Interviewer: The target is an MmcQ/YjbR family DNA-binding protein from Actinomycetes: MATWEDVRRLVSALPGTEERPSYGGRPSWRAGGGMVVWDRPLGARDREQLGEDAPPEDEPLLGVRVADEGVKAALPAEEADAVLTVPHLDGTPVVLVRLRRVRPDLLAELVEEAWRCRAPRRLVAARDADAADGVRPPASPTGGRP

The starting antibody Fv, numbered sequentially along each chain, is: VH: QVQLQESGPGLVKPSETLSLTCTVSGFPIGLLGLHWVRQAPGKGLEWLGVINYFEATFYNTPFTSRLTISVDTSKNQFSLKLSSVTAADTAVYYCARQTERDDFHWGQGTLVTVSS VL: EIVLTQSPDFQSVTPKEKVTITCRASQSVGKVLHWYQQKPDQSPKLLIKHASTLQSGIPSRFSGSGSGTDFTLTINSLEAEDAATYYCQQINQEPLTFGQGTKLEIK

In silico complex, binder last:
């Protein structure tokens, strides 16, 4: 069971990240000028479309940038307990993650991969070089790769 | 190519409701901040409000009692209603789309005149 | 509410000169500040986002700097086509706000 503090800790360990407010002062995290992960609750239409499958209204949902349509399709299928999408997000490279359900190792992987989608190439290359040399501290449970 | 186009009546009588629609083409609006901005003749830009990517609305303080912004994702449209208008509401009205990278894409604007 | 105050309100400038426009925020906006150019009867055009990121298609004579509360738009060698009104906008928190505008005219 993950918290917003767990998300903050994971993202702050990655180079070139910035925490800043989104709409209504909600937390969001960026790299390379784009959103990596953020607080993304369900709207009224999302809840209507999910019906009884909608998570509780007070349950934290994390918006997560993913690399492509294939990853977006695979994650809800493979990790159905923790990862979902809604029709409102169709055509976007984003999935929703239930912080109360996601395993800590999966969350760390998702945050790392979202960062890799957005971060400047030089920072990604530097992180890969540090991992190869054994210099980088373990910010990700898997060393940044699944 | 993403484009925004405002539509609605160019003339509205005082005390009535100003109603505009913005049609977005070339991209689904489900991940966007959708804004209304106006500019009275010869004046600066005034932000009216936004409907965000989970349909929460935030209105500029002077408009909180009169402004409604809504979205129809099936038509890729969002709308503005401003009630109880006066001549002070005469302006060019712009819709604007904010992307996840904070780019703002603007419509061409439509002049709405409030007159008897 | 974050108030943005631009300076100057108006400036008549000679071509080829350097022009500096400032925007001061009443409280910190980090780097979440945009600069727009607007010509008569046109929509605002985004020049610079996030204080310093020059947008595609915008001439390199435009630049932006600053963070927190003090921001600057610079035009290093003014051209006649740069006659316009310039606005800063903060998008750090609602309500989003614009500066009052700076009108540049060519002498």
């Amino acid at each position: 069971m993950a918290t917003w503090e767990d998300v903050r800790r994971l993202v702050s360990a990655l180079p070139g990240t910035e925490e800043r407010p989104s709409y209504g002062g909600r937390p969001s995290w960026r790299a390379g000028g784009g959103m990596v992960v953020w607080d993304r609750p369900l709207g009224a239409r999302d809840r209507e479309q999910l019906g009884e499958d909608a998570p509780p209204e007070d349950e934290p949902l994390l918006g997560v940038r993913v690399a492509d349509e294939g990853v977006k399709a695979a994650l809800p299928a493979e990790e159905a307990d923790a990862v979902l999408t809604v029709p409102h997000l169709d055509g976007t490279p984003v999935v929703l993650v239930r912080l109360r359900r996601v395993r800590p190792d999966l969350l760390a992987e998702l945050v790392e991969e979202a960062w890799r989608c957005r971060a400047p190439r030089r920072l990604v290359a530097a992180r890969d070089a540090d991992a190869a040399d054994g210099v980088r501290p373990p910010a990700s449970p898997t060393g940044g790769r699944p | 190519q993403v484009q925004l186009q405002e539509s609605g009546p160019g003339l509205v009588k005082p005390s009535e409701t100003l109603s505009l629609t913005c049609t977005v083409s070339g991209f689904p609006i489900g991940l966007l901040g959708l804004h209304w901005v106006r500019q009275a003749p010869g004046k600066g830009l005034e932000w009216l409000g936004v409907i965000n990517y989970f349909e929460a609305t935030f209105y500029n303080t002077p408009f909180t009692s009169r402004l409604t912004i809504s979205v129809d994702t099936s038509k890729n449209q969002f709308s503005l209603k401003l009630s109880s208008v006066t001549a002070a509401d005469t302006a060019v009205y712009y819709c604007a789309r904010q992307t996840e990278r904070d780019d703002f894409h603007w419509g061409q604007g439509t002049l709405v005149t409030v007159s008897s | 509410e974050i108030v943005l105050t631009q300076s100057p309100d108006f400036q008549s400038v000679t071509p080829k000169e350097k022009v500096t426009i400032t925007c001061r925020a009443s409280q910190s906006v980090g780097k979440v500040l945009h600069w727009y150019q607007q010509k008569p009867d046109q929509s605002p055009k985004l020049l610079i986002k996030h204080a310093s990121t020059l947008q595609s298609g915008i001439p390199s004579r435009f630049s932006g700097s600053g963070s927190g509360t003090d921001f600057t738009l610079t035009i290093n060698s003014l051209e006649a086509e740069d006659a316009a009104t310039y606005y800063c906008q903060q998008i750090n928190q609602e309500p989003l706000t614009f500066g009052q505008g700076t009108k540049l005219e060519i002498k």

How does it sit?

Designer: Target Tyr23 lies among VH Val50, Asn52, Tyr53 and Phe58 and VL Glu94, and hydrogen-bonds to VH Gln98. In CDR-H3, VH Glu100 forms a salt bridge with target Arg118, and VH Asp102 pairs with target Arg20 and Arg30. All structures and binding effects here are model predictions, so experiments might show something different.

Interviewer: What happens with VH p.Tyr53Phe and p.Glu55Asp?

Designer: This candidate scores about level, so the start remains the parent sequence. VH Phe53 keeps contact with target Tyr23, Arg40 and His88, but loses Trp38 and a backbone hydrogen bond to Arg40. The shorter VH Asp55 still grazes target Arg45.

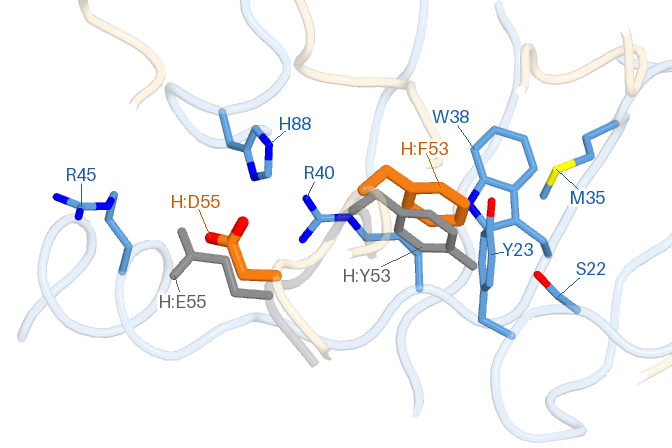
VH p.Tyr53Phe and p.Glu55Asp, old side chains gray and new orange, near target Tyr23, Arg40 and Arg45 in blue. The close-ups each come from a single predicted structure, whose polar contacts are dashed; the description keeps to bonds found in a majority of the models.

Interviewer: And VH p.Phe54Trp with p.Glu55Gly?

Designer: They come out behind in the prediction. VH Phe54 rests against target Arg26 and Pro41, while VH Glu55 skims Arg45 and His88. The candidate cannot be placed reliably, leaving unclear whether ring bulk or the lost acid matters.

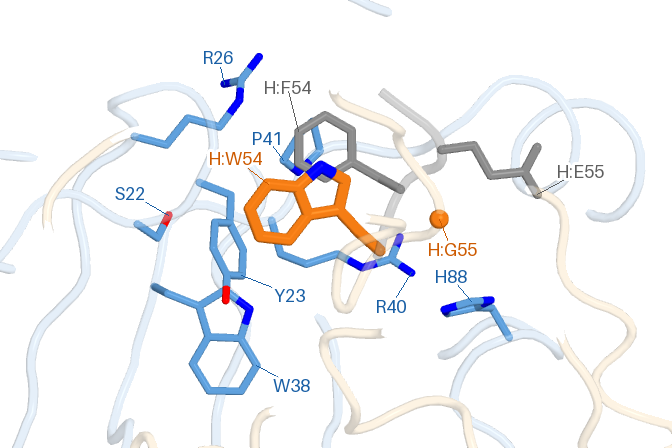
VH p.Phe54Trp and p.Glu55Gly near target Arg26, Pro41 and His88.

Interviewer: How about VH p.Asn52Lys and p.Gln98Trp?

Designer: The calculation strongly disfavors them. Both original residues contact target Tyr23. No dependable pose emerges, but larger side chains may crowd that ring and disrupt its hydrogen bond.

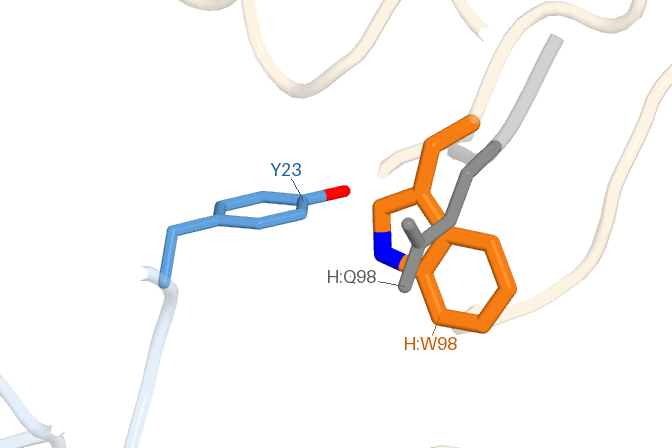
VH p.Gln98Trp beside target Tyr23, overlaid on the parent's pose.

Interviewer: VH p.Tyr53Arg with p.Phe54Arg?

Designer: That scores far below the parent sequence. The original rings lie against target Arg40 and Arg26, respectively. The new arrangement is uncertain, but it plausibly trades aromatic packing for repulsion between positive charges.

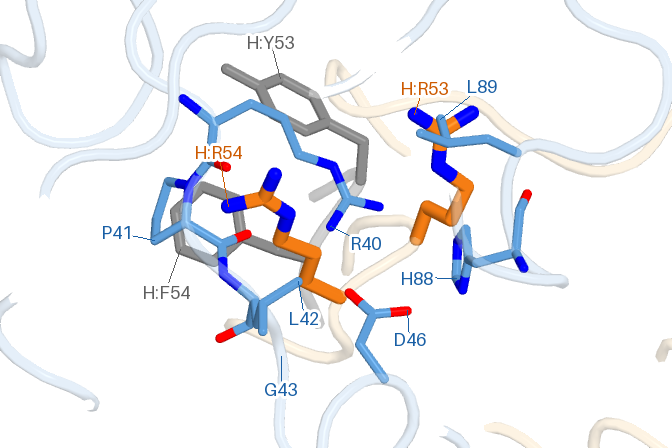
VH p.Tyr53Arg and p.Phe54Arg near target Arg40, Pro41 and His88, overlaid on the parent's pose.

Interviewer: What do VH p.Gln98Tyr and p.Asp102Asn do?

Designer: They are predicted to impair binding severely, with no reliable placement. Neutral asparagine cannot keep the salt bridges to target Arg20 and Arg30, and tyrosine may not reproduce glutamine's hydrogen bond to target Tyr23.

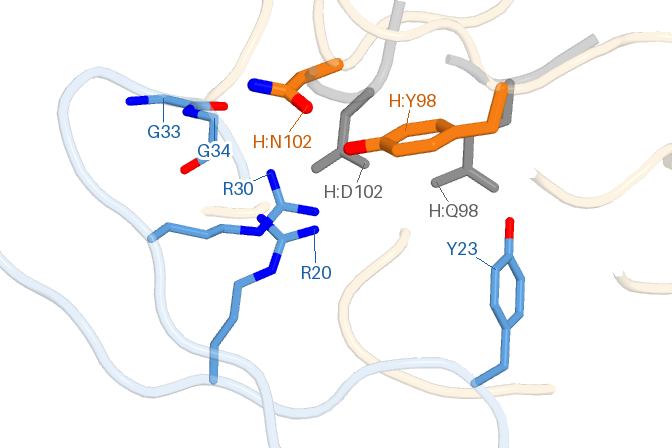
VH p.Gln98Tyr and p.Asp102Asn near target Arg20, Tyr23 and Arg30, overlaid on the parent's pose.

Interviewer: And VH p.Phe58Ser with p.Arg101Asp?

Designer: The pair is disfavored by the calculation. VH Asp101 turns a like-charge encounter with target Arg118 into a salt bridge. However, VH Ser58 gives up packing against target Tyr23 and Gly24, and VL Glu94 also loses Tyr23, which may outweigh the new attraction.

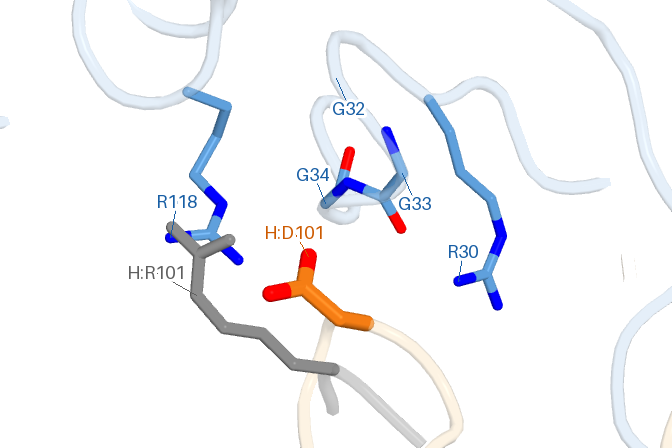
VH p.Arg101Asp near target Arg30 and Arg118.

Interviewer: What about VH p.Glu55Asp and p.Asp102Ser?

Designer: They come out far behind, without a trustworthy pose. VH Asp55 also appears in the candidate that scores level, so suspicion falls on serine, which has no charge to pair with target Arg20 and Arg30.

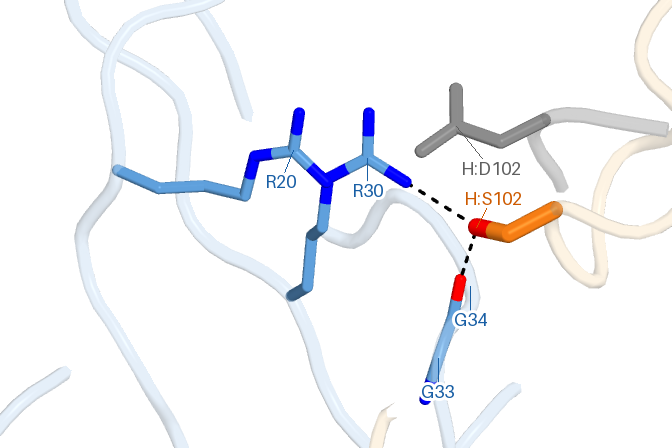
VH p.Asp102Ser near target Arg20 and Arg30.

Interviewer: VH p.Gly30Tyr with VL p.Glu94Tyr?

Designer: Predicted binding is greatly impaired. VH Gly30 brushes target His88 and Leu89, while VL Glu94 touches target Tyr23 and hydrogen-bonds to the Gly24 backbone. Either site might lack room for a ring, though the new geometry is unresolved.

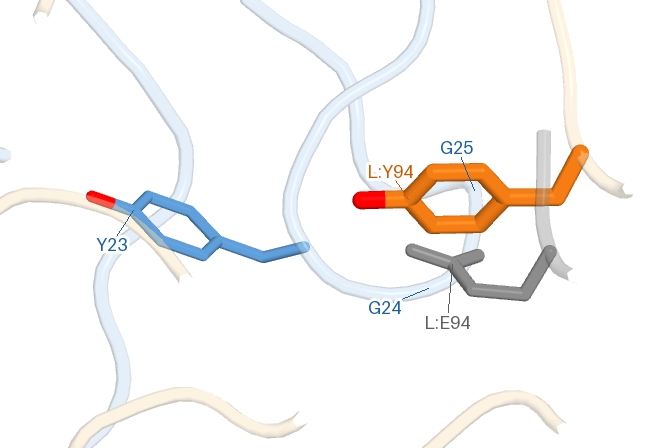
VL p.Glu94Tyr near target Tyr23 and Gly24.

Interviewer: How do VH p.Phe54Tyr and p.Glu100Asp fare?

Designer: They come out ahead, and both enter the parent sequence. VH Tyr54 keeps its ring contacts, adding a hydrogen bond to target Arg26 and packing against Arg40. VH Asp100 retains its links to target Arg30 and Arg118, gaining Met35 contact and a salt bridge with Arg65. Either conservative replacement could account for the gain.

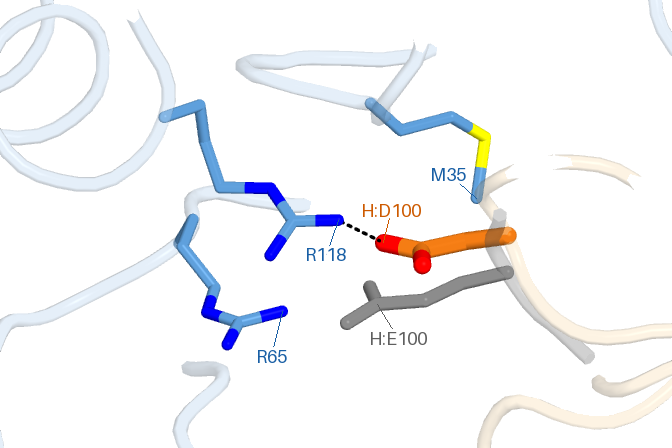
VH p.Glu100Asp near target Met35, Arg65 and Arg118.

Interviewer: And VH p.Glu55Gly with VL p.Asn92Glu?

Designer: This scores far below the new parent sequence. There, VH Glu55 packs against target His88 and forms a salt bridge with Arg45, which glycine cannot do. VL Asn92 has no consistent contact, and without a credible pose the glutamate's part is unexplained.

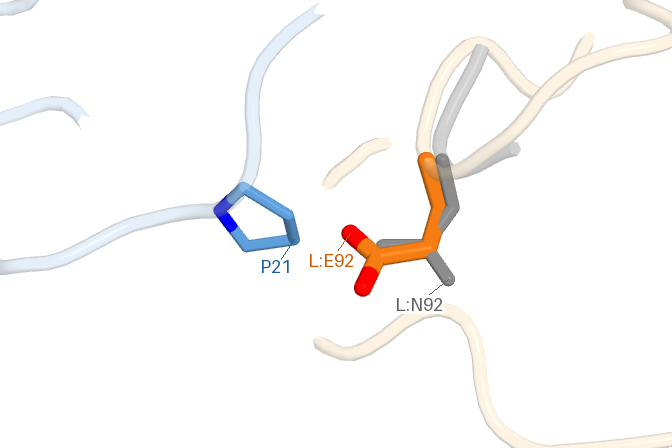
VL p.Asn92Glu near target Pro21, overlaid on the parent's pose.

Interviewer: What about VH p.Asn52Ile and p.Asp102Gln?

Designer: They are heavily disfavored, and placement is uncertain. Isoleucine puts a branched, nonpolar group beside target Tyr23, while glutamine removes the charge facing target Arg20 and Arg30. Every candidate neutralizing VH Asp102 falls far behind, although always alongside another replacement.

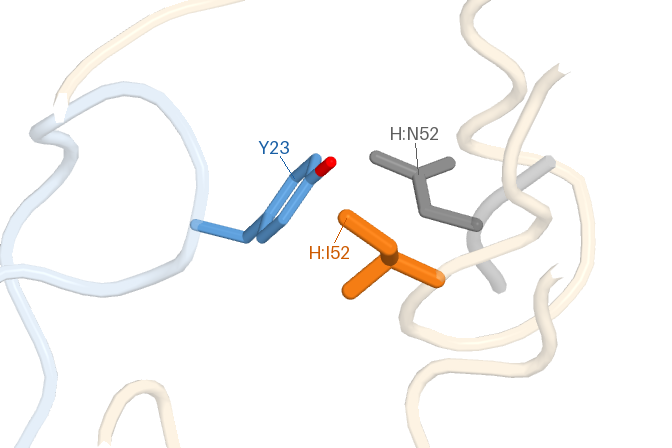
VH p.Asn52Ile beside target Tyr23.

Interviewer: VH p.His35Trp with p.Asp100Arg?

Designer: The prediction puts them far behind and settles on no clear pose. Arginine would presumably repel target Arg65 and Arg118, which the aspartate attracts. Tryptophan may also crowd target Tyr23, which VH His35 only just reaches.

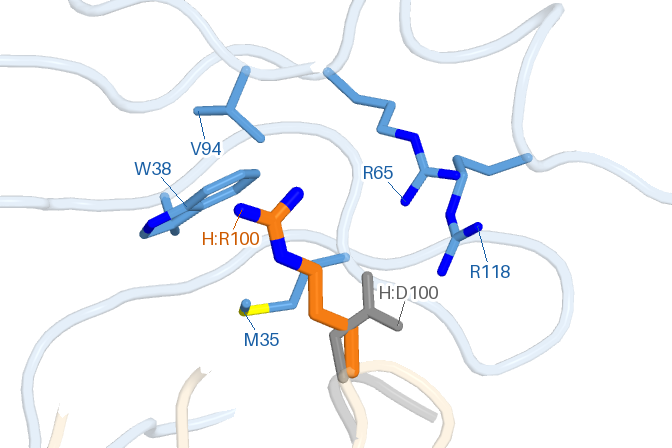
VH p.Asp100Arg near target Arg65 and Arg118, overlaid on the parent's pose.

Interviewer: And VH p.Glu55Gly with VL p.Gly30Ser?

Designer: That probably scores below the parent sequence. VH Gly55 loses the contacts with target Arg45 and His88, and the faint new touch of VL Ser30 on target Glu18 seems little compensation.

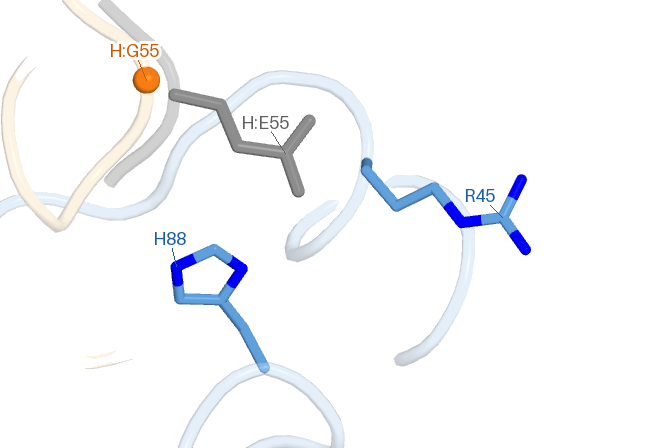
VH p.Glu55Gly near target Arg45 and His88.

Interviewer: What do VL p.Asn92Asp and p.Glu94Val do?

Designer: The calculation favors them, so both carry forward. VL Val94 gives up the hydrogen bond to target Gly24 but stays against Tyr23, which VL Asp92 now grazes. That tyrosine gains a backbone hydrogen bond with VL Ile91 and packing from VL Leu96, while losing VH Val50 and Asn52. It may sit more snugly against VL.

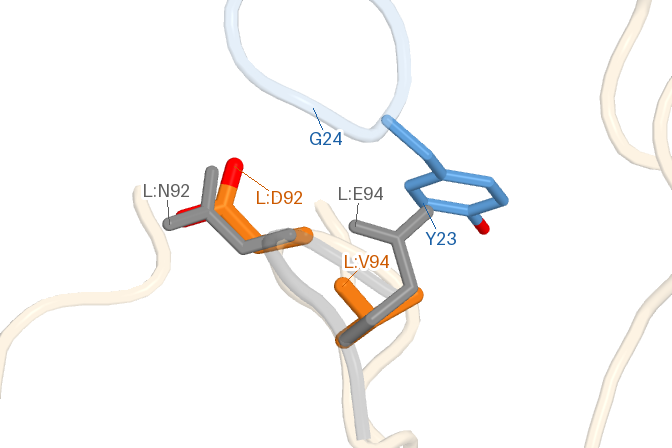
VL p.Glu94Val and p.Asn92Asp near target Tyr23 and Gly24.

Interviewer: How about VH p.Gln98Leu and p.Arg101Ile?

Designer: They are predicted to impair binding. VH Leu98 loses the hydrogen bond and packing with target Tyr23, and VH Ile101 exchanges target Gly32 and Gly34 for Pro93. The antibody shifts, making some new contacts but pulling CDR-H1 off target Gly91, Thr92 and Val94. Removing the like charge near target Arg118 apparently cannot offset this.

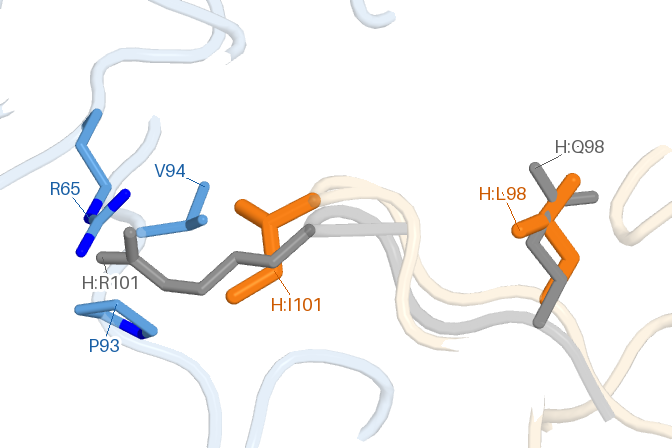
VH p.Arg101Ile and p.Gln98Leu with target Arg65, Pro93 and Val94, the parent overlaid on the new pose.

Interviewer: And VH p.Gly33Asn with VL p.Val32Tyr?

Designer: This candidate scores above the parent sequence and replaces it. VH Asn33 reaches target Tyr23, where glycine has no lasting contact. VL Tyr32 keeps the packing against target Arg20 and adds a hydrogen bond to Glu18, which valine's side chain cannot make. These gains seem to outweigh two lost salt bridges, VH Asp100 to target Arg65 and VH Asp102 to target Arg30.

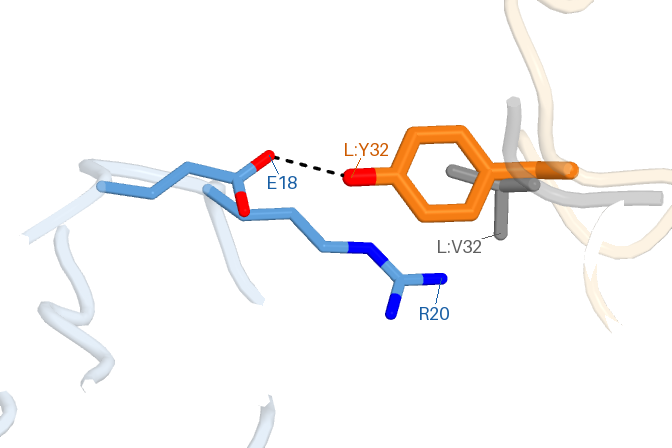
VL p.Val32Tyr near target Glu18 and Arg20.

Interviewer: Which candidate ranks highest overall?

Designer: That one, far above the start in the prediction. It carries VH p.Gly33Asn, p.Phe54Tyr and p.Glu100Asp, with VL p.Val32Tyr, p.Asn92Asp and p.Glu94Val: VH: QVQLQESGPGLVKPSETLSLTCTVSGFPIGLLNLHWVRQAPGKGLEWLGVINYYEATFYNTPFTSRLTISVDTSKNQFSLKLSSVTAADTAVYYCARQTDRDDFHWGQGTLVTVSS VL: EIVLTQSPDFQSVTPKEKVTITCRASQSVGKYLHWYQQKPDQSPKLLIKHASTLQSGIPSRFSGSGSGTDFTLTINSLEAEDAATYYCQQIDQVPLTFGQGTKLEIK

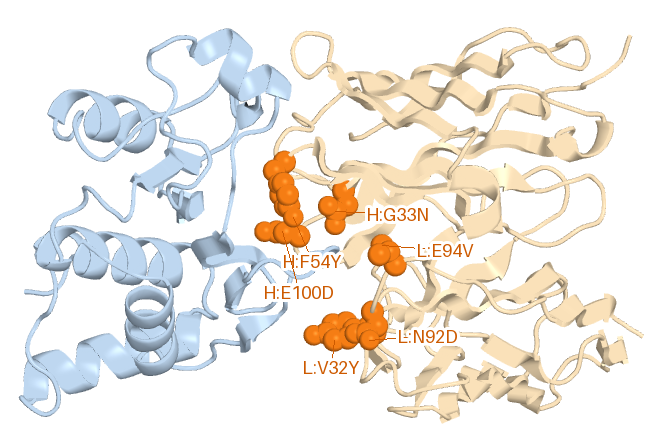
The final complex, target pale blue and binder pale orange, with side chains that differ from the start as orange spheres.

Interviewer: What does this target want from a binder?

Designer: The predictions favor enclosing target Tyr23 with a hydrogen-bonding VH Gln98, an aromatic VH Phe58, and compact VH Asn33 and VL Val94. For the target's arginines, they favor acids at VH 100 and 102, facing Arg118 and Arg20, and tyrosines at VH 54 and VL 32, against Arg26 and Arg20. A ring at VH 53 and an acid at VH 55 also suit this surface.

They disfavor candidates that put arginine at VH 53, 54 or 100, neutralize VH 102, reduce VH 55 to glycine, or bring bulky rings close to target Tyr23. Because the replacements come in pairs, each single-position preference remains an inference.